The target is a bacterial RidA family protein.

Target sequence: MTNLKAPTPVGPYSMFRYLSNKTNWTMAGSIPIDPLSGKLNNDTVEDEVNQVFDNIEAVLAENDKTLKDIGKFTVFLMDLSYTPLVNAEIEKRIKGAYPARSTIQVAGLPMGSRVEIECLG

Starting nanobody, numbered sequentially along the chain: EVQLVESGGGLVQAGGSLRLFCAASGFTVSDHYMAWLRQAPGKRREWVALIVRNGKTLYAKSVKDRFTISRDNAKNTVSLQMNSLKPEDTAIYFCAKVLIFYPGGKGSWGQGTQVTVSS

Structure prediction before any mutation:
């Protein structure tokens, strides 16, 4: 009775957790993993941004949330010049009141990603 | 052994409907995110519909309100109802087990079923 074929996490973290008050929550930072291949969807930065939001929506749906439940985005970019691409995608997917936000240029992101976004709400 | 077998593809006129089926073995569909993907000639594979473990569904914008993903846990199958089909929906459609929670993990998918929409 071994579970050798069961998926294991790459590291010691959860994708989604409720905080101690059981009402508010946070997500691990999402990078543009293609959910089928397990590799990055990174031909362009636009592809990375689109995939990150698709991944975020999937994790939120699993936990009975939508993008409208997000209170704050923290946006990590390899280059701040990518900011308009993130803005465009947020405007496309979220109507009305936008979440609070921090946007930060970083020296590196996992797997060579150019975009990582974490959410809390 | 994980296996996914798609069926139900075929030729249909624009405006018509088609229902795809995915029979899964070697795992329980409700324990995973399940997806339909498609690939048209000369194009990258794209996701079409997703059903997460709690049953919530998500759709690509191009198919929202026309396609419906559903799951039958008793039969261990996933389906895609495709209504109001357009020629641009022509593609090979794949059913996939998705491991979005495990960066570096791999999904599994079947051989696909061809859908051709004529005008």
């Amino acid at each position: 009775m071994t579970n050798l074929k069961a998926p294991t996490p790459v590291g010691p973290y959860s994708m989604f957790r409720y905080l101690s008050n059981k009402t508010n929550w946070t997500m691990a930072g999402s990078i543009p993993i293609d959910p089928l291949s397990g590799k990055l969807n990174n031909d362009t930065v636009e592809d990375e941004v689109n995939q990150v939001f698709d991944n975020i929506e999937a994790v939120l749906a699993e936990n009975d949330k939508t993008l409208k439940d997000i209170g704050k985005f923290t946006v990590f970019l390899m280059d701040l010049s990518y900011t308009p691409l993130v803005n465009a995608e947020i405007e496309k997917r979220i109507k009305g009141a936008y979440p609070a936000r921090s946007t930060i240029q970083v020296a590196g992101l996992p797997m060579g990603s150019r975009v990582e976004i974490e959410c809390l709400g | 052994e994980v296996q996914l077998v798609e069926s139900g593809g075929g030729l249909v006129q624009a405006g018509g409907s088609l229902r795809l089926f995915c029979a899964a073995s070697g795992f329980t569909v409700s324990d995973h995110y399940m997806a339909w993907l498609r690939q048209a000639p000369g194009k990258r594979r794209e996701w079409v519909a997703l059903i997460v473990r709690n049953g919530k569904t998500l759709y690509a914008k191009s198919v929202k309100d026309r396609f419906t993903i559903s799951r039958d846990n008793a039969k261990n199958t996933v389906s895609l109802q495709m209504n109001s089909l357009k020629p641009e929906d022509t593609a090979i459609y794949f059913c996939a087990k998705v491991l979005i929670f495990y960066p570096g993990g791999k999904g599994s998918w079947g051989q696909g079923t061809q859908v051709t929409v004529s005008s």

Every structure and binding effect described here is computed rather than measured.

Can I replace the binder's Asn54 with Asp and Gly104 with Ala without expecting to lose binding?

Result: No, predicted binding drops, so the starting design remains the running best. In CDR2, Asn54 hydrogen-bonds to target Asp64 and the backbone of Ala61 and Glu62. Asp lacks the amide donor and brings negative charge to an acidic patch, a plausible cost. Gly104, in CDR3, only grazes target Gly38, but either replacement could be responsible.

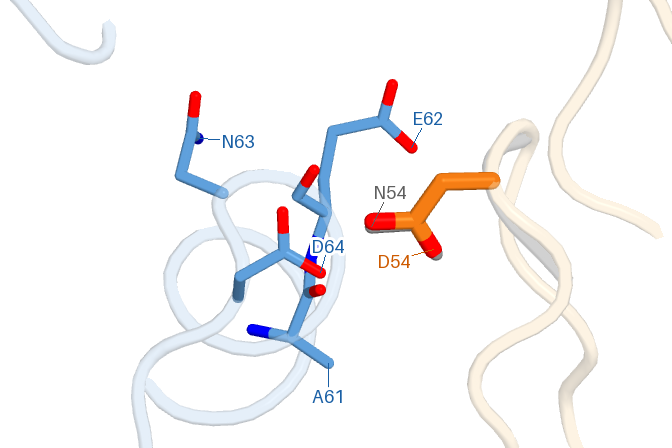
Asn54 to Asp, overlaid on the earlier pose, with the old side chain gray, the new one orange and target Ala61, Glu62, Asn63 and Asp64 blue. Only one of the repeated predictions is pictured each time, with dashes for its possible hydrogen bonds; the text goes by what most predictions agree on, which may be fewer bonds.

Would Arg53 to Tyr with Lys106 to Arg disrupt modelled binding?

Result: Yes, modelled binding weakens. Arg53, in CDR2, lies against target Glu62 and forms a salt bridge with it, which neutral Tyr cannot supply. Lys106, in CDR3, just brushes target Leu36 and Ser37. The lost charge pair is a reasonable suspect, though the two effects cannot be separated.

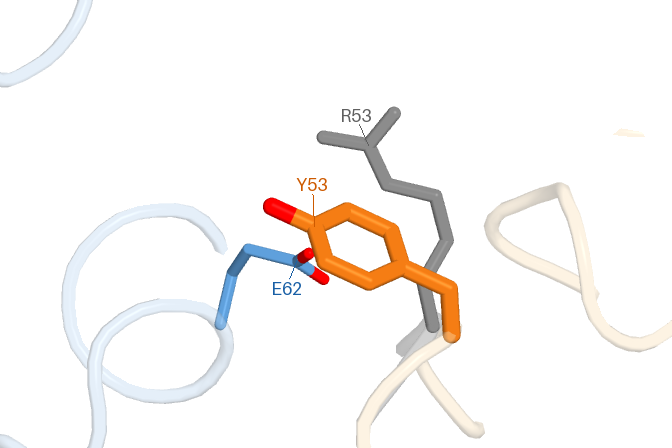
Arg53 to Tyr, overlaid on the earlier pose beside target Glu62.

After Phe101 to Glu and Gly105 to Lys, is the binder predicted to attach better?

Result: Yes, it is predicted to attach better, and this variant becomes the running best. In CDR3, Phe101 rests on target Met15 and Val59, while Glu keeps only Met15. Lys105 trades glycine's backbone hydrogen bond with target Gly38 for glancing contacts. Meanwhile, binder Tyr102 gains a hydrogen bond to the backbone of target Pro7. The loop may settle differently, but neither replacement can take sole credit.

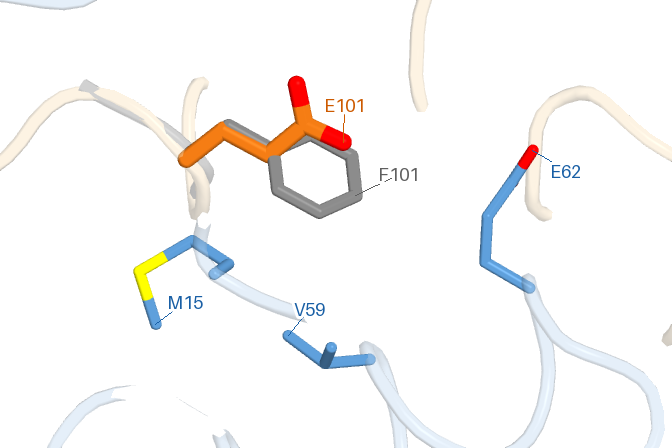
Phe101 to Glu, with target Met15, Val59 and Glu62.

Is predicted binding gained or reduced with Asn54 to Ser and Val98 to Pro?

Result: Greatly reduced in the prediction. Asn54 bonds to target Ala61, Glu62 and Asp64, while Val98, in CDR3, sits against target Pro35 and Leu36. Two separate parts of the interface change at once, and the variant cannot be placed reliably on the target.

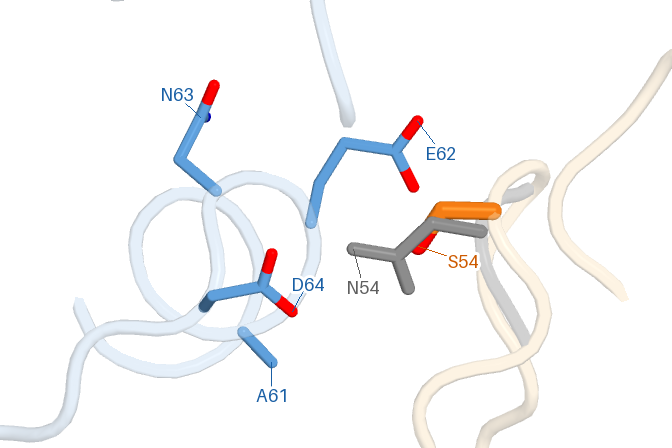
Asn54 to Ser, with target Ala61, Glu62, Asn63 and Asp64.

Does Val98 to Pro alone favour modelled binding or disfavour it?

Result: It strongly disfavours modelled binding. Valine's branched hydrocarbon suits the nonpolar surface of target Pro35 and Leu36. Proline changes that shape, restricts the backbone and removes its amide hydrogen, so it may distort the base of CDR3.

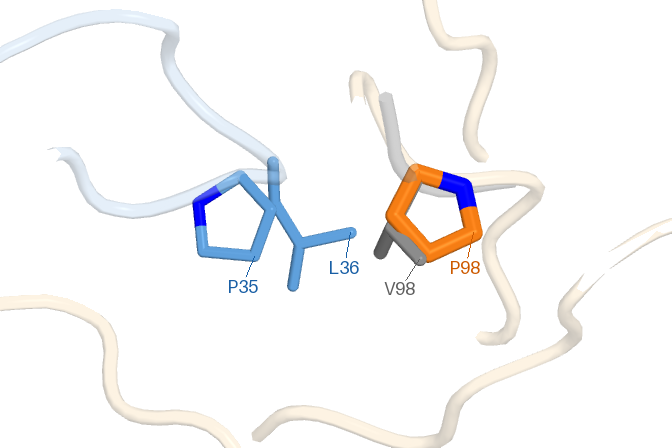
Val98 to Pro, with target Pro35 and Leu36.

After Asn54 to Ser alone, is the binder expected to bind more or less avidly?

Result: Far less avidly, by prediction. Serine is polar but shorter than asparagine. It probably cannot reach both the backbone of target Ala61 and Glu62 and the nearby Asp64, which suggests that polarity alone is not enough here.

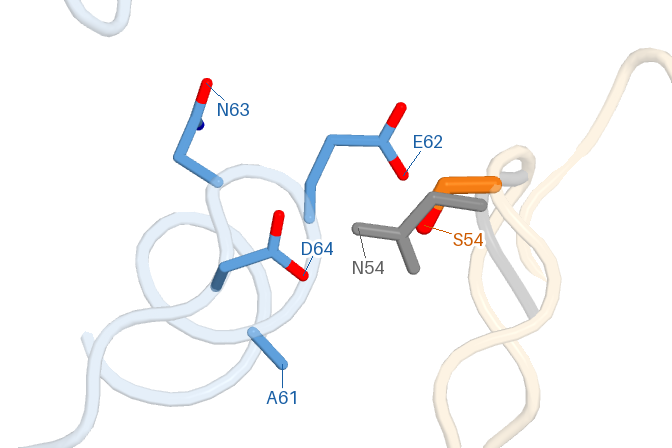
Asn54 to Ser beside target residues Ala61 through Asp64.

Can I make Leu58 to Arg and Ala96 to Ile without expecting to lose binding?

Result: No, predicted binding falls sharply. Leu58, in CDR2, lies across Glu57, Ala58 and Ala61 of a target helix, and binder Ala96 skims target Leu36. Charged Arg may cover the alanines poorly despite the neighbouring glutamate, or Ile may crowd the base of CDR3.

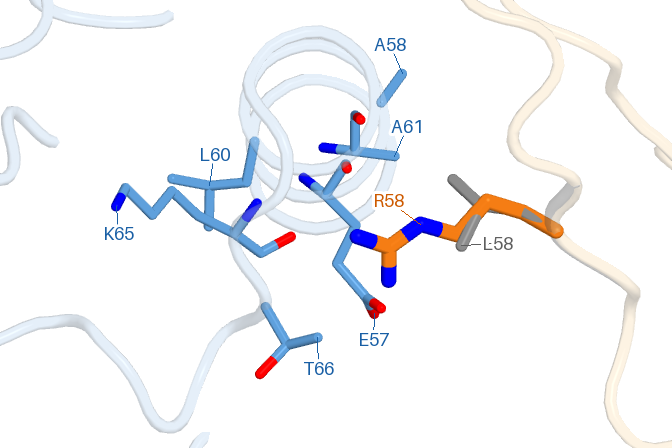
Leu58 to Arg, overlaid on the earlier pose near target Glu57, Ala58 and Ala61.

Would Lys106 to Pro disrupt modelled binding?

Result: Yes, modelled binding is severely disrupted. In the running best, Lys106 leans on target Ser37. Proline removes that long side chain and stiffens the backbone, which may stop this stretch of CDR3 from following the target loop.

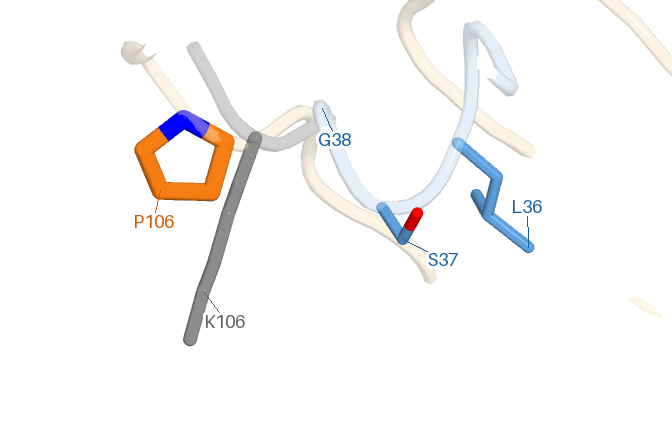
Lys106 to Pro, with target Leu36, Ser37 and Gly38.

After Leu58 to Trp, is the binder predicted to attach better?

Result: No, it is predicted to attach much less well. Leucine fits against target Glu57, Ala58 and Ala61. Tryptophan is also hydrophobic, but its broad, rigid ring may not fit so close to the helix. Size and shape appear to matter alongside nonpolar character.

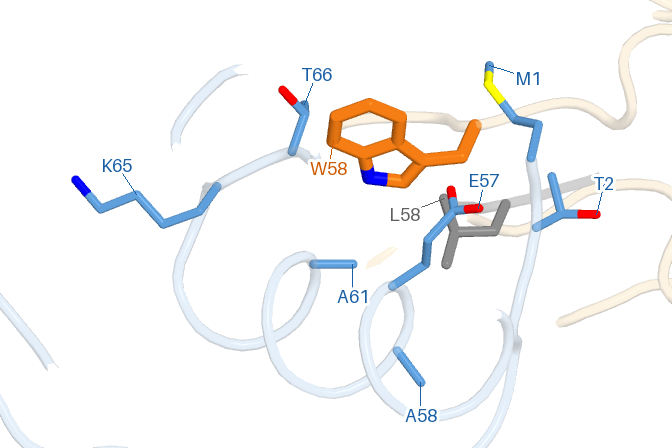
Leu58 to Trp, with target residues including Glu57, Ala58 and Ala61.

Is predicted binding gained or reduced with Leu50 to Ile?

Result: Predicted binding is much reduced. Leu50, in CDR2, meets target Ala58. Isoleucine has the same size but branches nearer the backbone, which could spoil a close fit. The contact alone does not explain so large a loss.

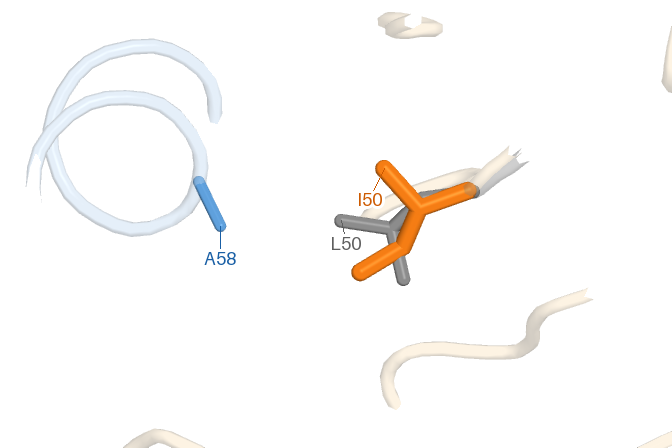
Leu50 to Ile beside target Ala58.

Does Tyr33 to Arg favour modelled binding or disfavour it?

Result: It heavily disfavours modelled binding. Tyr33, in CDR1, covers target Ala58 and Glu62. Arginine could in principle pair with the glutamate, but no dependable arrangement emerges. The flat aromatic surface seems more useful here than another positive charge.

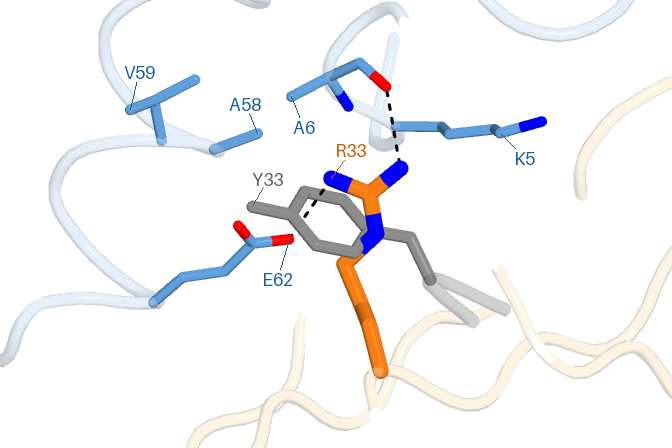
Tyr33 to Arg, with target residues including Ala58, Val59 and Glu62.

After Pro103 to Leu, is the binder expected to bind more or less avidly?

Result: Much less avidly, as computed. Pro103, in CDR3, rests against target Val10. Leucine could offer a nonpolar contact too, so the loss may reflect its greater bulk or the removal of proline's restraint on the loop.

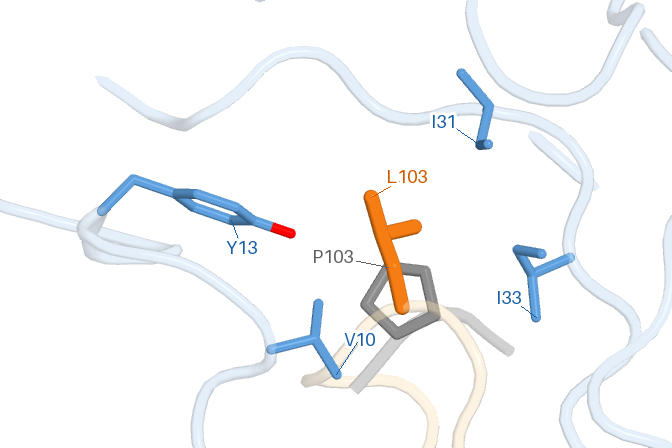
Pro103 to Leu, with target Val10, Tyr13, Ile31 and Ile33.

Can I change Tyr102 to Phe without expecting to lose binding?

Result: No, predicted binding drops steeply. Tyr102 lies along the target loop from Pro7 to Val10 and hydrogen-bonds to the backbone of Pro7. Phenylalanine keeps the ring but lacks the hydroxyl, suggesting that this target backbone needs a polar partner.

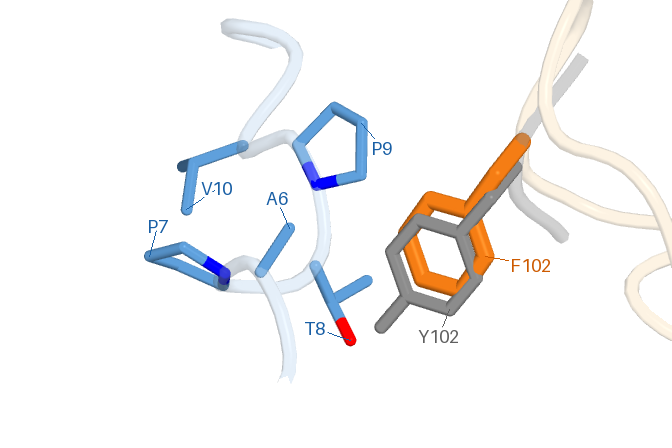
Tyr102 to Phe beside target residues Ala6 through Val10.

Would Lys105 to Arg disrupt modelled binding?

Result: Yes, modelled binding declines. Lys105 only brushes target Val10, Pro35, Ser37 and Gly38. Arginine makes fuller contact with Val10, but elsewhere a salt bridge between binder Arg45 and target Asp34 disappears. The local gain may come at the cost of the wider fit.

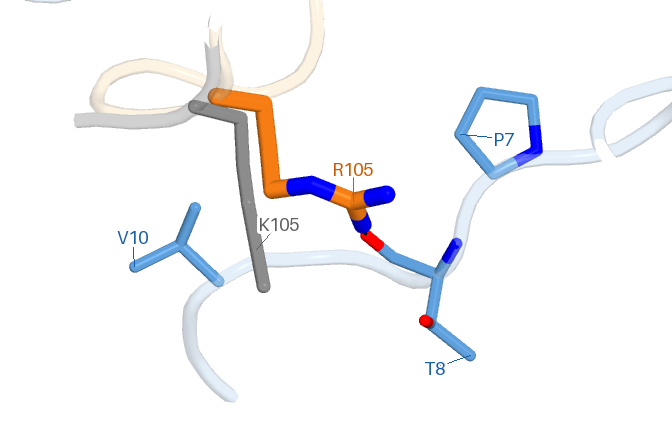
Lys105 to Arg, with target Pro7, Thr8 and Val10.

After Tyr102 to His, is the binder predicted to attach better?

Result: Yes, it is predicted to attach far better, and His102 joins Glu101 and Lys105 in the running best. Histidine keeps the contact with target Val10 and bonds to the backbone of Thr8 instead of Pro7. Binder Ile100 now reaches target Ala58, and binder Glu101 touches and hydrogen-bonds to target Ser30. A smaller ring that can still hydrogen-bond, unlike Phe, may let its neighbours sit more snugly.

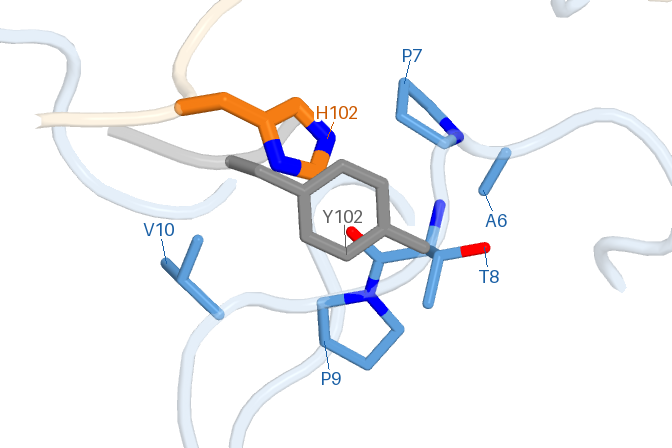
Tyr102 to His beside target residues Ala6 through Val10.

Is predicted binding gained or reduced with Arg53 to Tyr and Asn54 to Leu?

Result: Sharply reduced in the prediction. Tyr cannot reproduce arginine's salt bridge with target Glu62, and the leucine side chain cannot make asparagine's hydrogen bonds to target Ala61, Glu62 and Asp64. Both plausibly deprive this acidic patch of partners, though their shares are unknown.

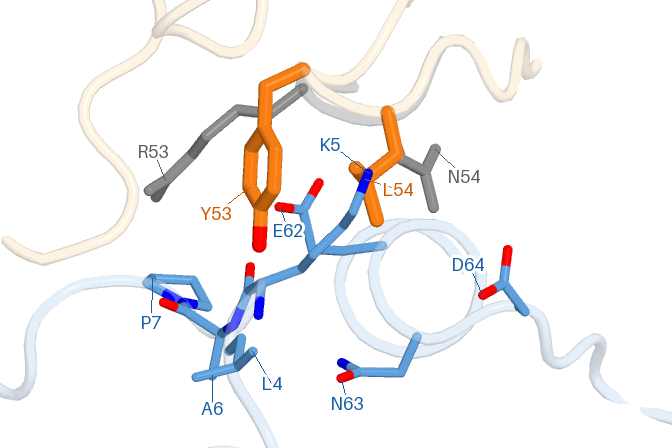
Arg53 to Tyr and Asn54 to Leu, overlaid on the earlier pose near target Glu62, Asn63 and Asp64.

Does Glu101 to Phe with Lys106 to Tyr favour modelled binding or disfavour it?

Result: The pair strongly disfavours modelled binding. Glu101 contacts target Met15, Ser30 and Asn55, and restoring Phe removes the carboxylate able to bond with Ser30. However, Tyr106 also puts a bulky ring where lysine meets target Ser37, so the value of Glu101 is not isolated.

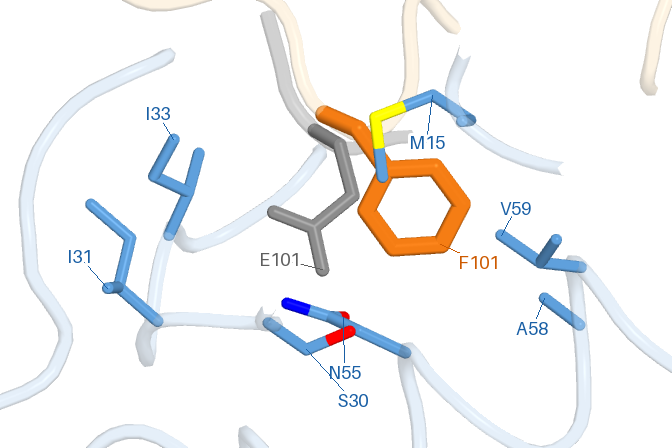
Glu101 to Phe, with target residues including Met15, Ser30 and Asn55.

After Gly104 to Ser, is the binder expected to bind more or less avidly?

Result: Far less avidly, by prediction. In the running best, the backbone of Gly104 hydrogen-bonds to that of target Gly38. Even a small side chain may obstruct this close approach or resist a bend that glycine adopts easily.

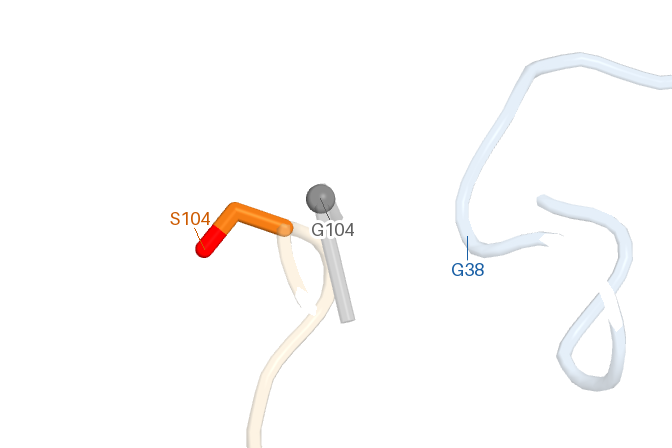
Gly104 to Ser beside target Gly38.

The best design overall carries Phe101 to Glu, Tyr102 to His and Gly105 to Lys. It has a confidently modelled interface and is predicted to bind far better than the starting nanobody.

Final sequence: EVQLVESGGGLVQAGGSLRLFCAASGFTVSDHYMAWLRQAPGKRREWVALIVRNGKTLYAKSVKDRFTISRDNAKNTVSLQMNSLKPEDTAIYFCAKVLIEHPGKKGSWGQGTQVTVSS

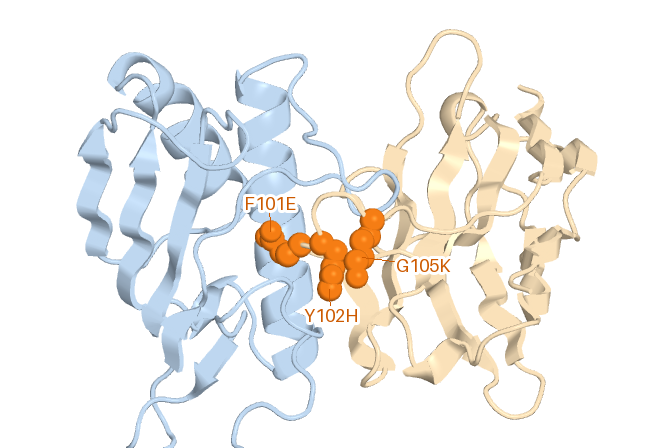
The whole final complex, with the target pale blue, the binder pale orange and the side chains that differ from the start as orange spheres.

Against the target helix bearing Ala58 and Ala61, the predictions favour closely fitted aromatic and nonpolar side chains: binder Tyr33, Leu50 and Leu58. At its acidic end, target Glu62 and Asp64 are met by the positive charges of binder Arg53 and Lys56 and the amide of Asn54. The framework contributes too, though no variant tests it: Arg44 pairs with target Asp43 and Asp47, Trp47 bonds to target Asp54, and Arg45 and Trp109 rest on target Leu36.

In CDR3, the predictions favour Val98 against target Pro35 and Leu36, compact Pro103 against target Val10, Ile33 and Met111, and Gly104 beside target Gly38. The clearest single gain comes from a small, hydrogen-bonding ring at binder position 102. Glu101, which offers target Ser30 an acceptor, and Lys105 are best kept together, since their benefit appears as a pair.

The predictions argue against proline at binder positions 98 and 106, extra bulk at 58 and 104, a purely nonpolar ring at 102, Arg at 33 or 105, and loss of the amide at 54. Even a conservative replacement such as Leu50 to Ile can carry a large predicted cost.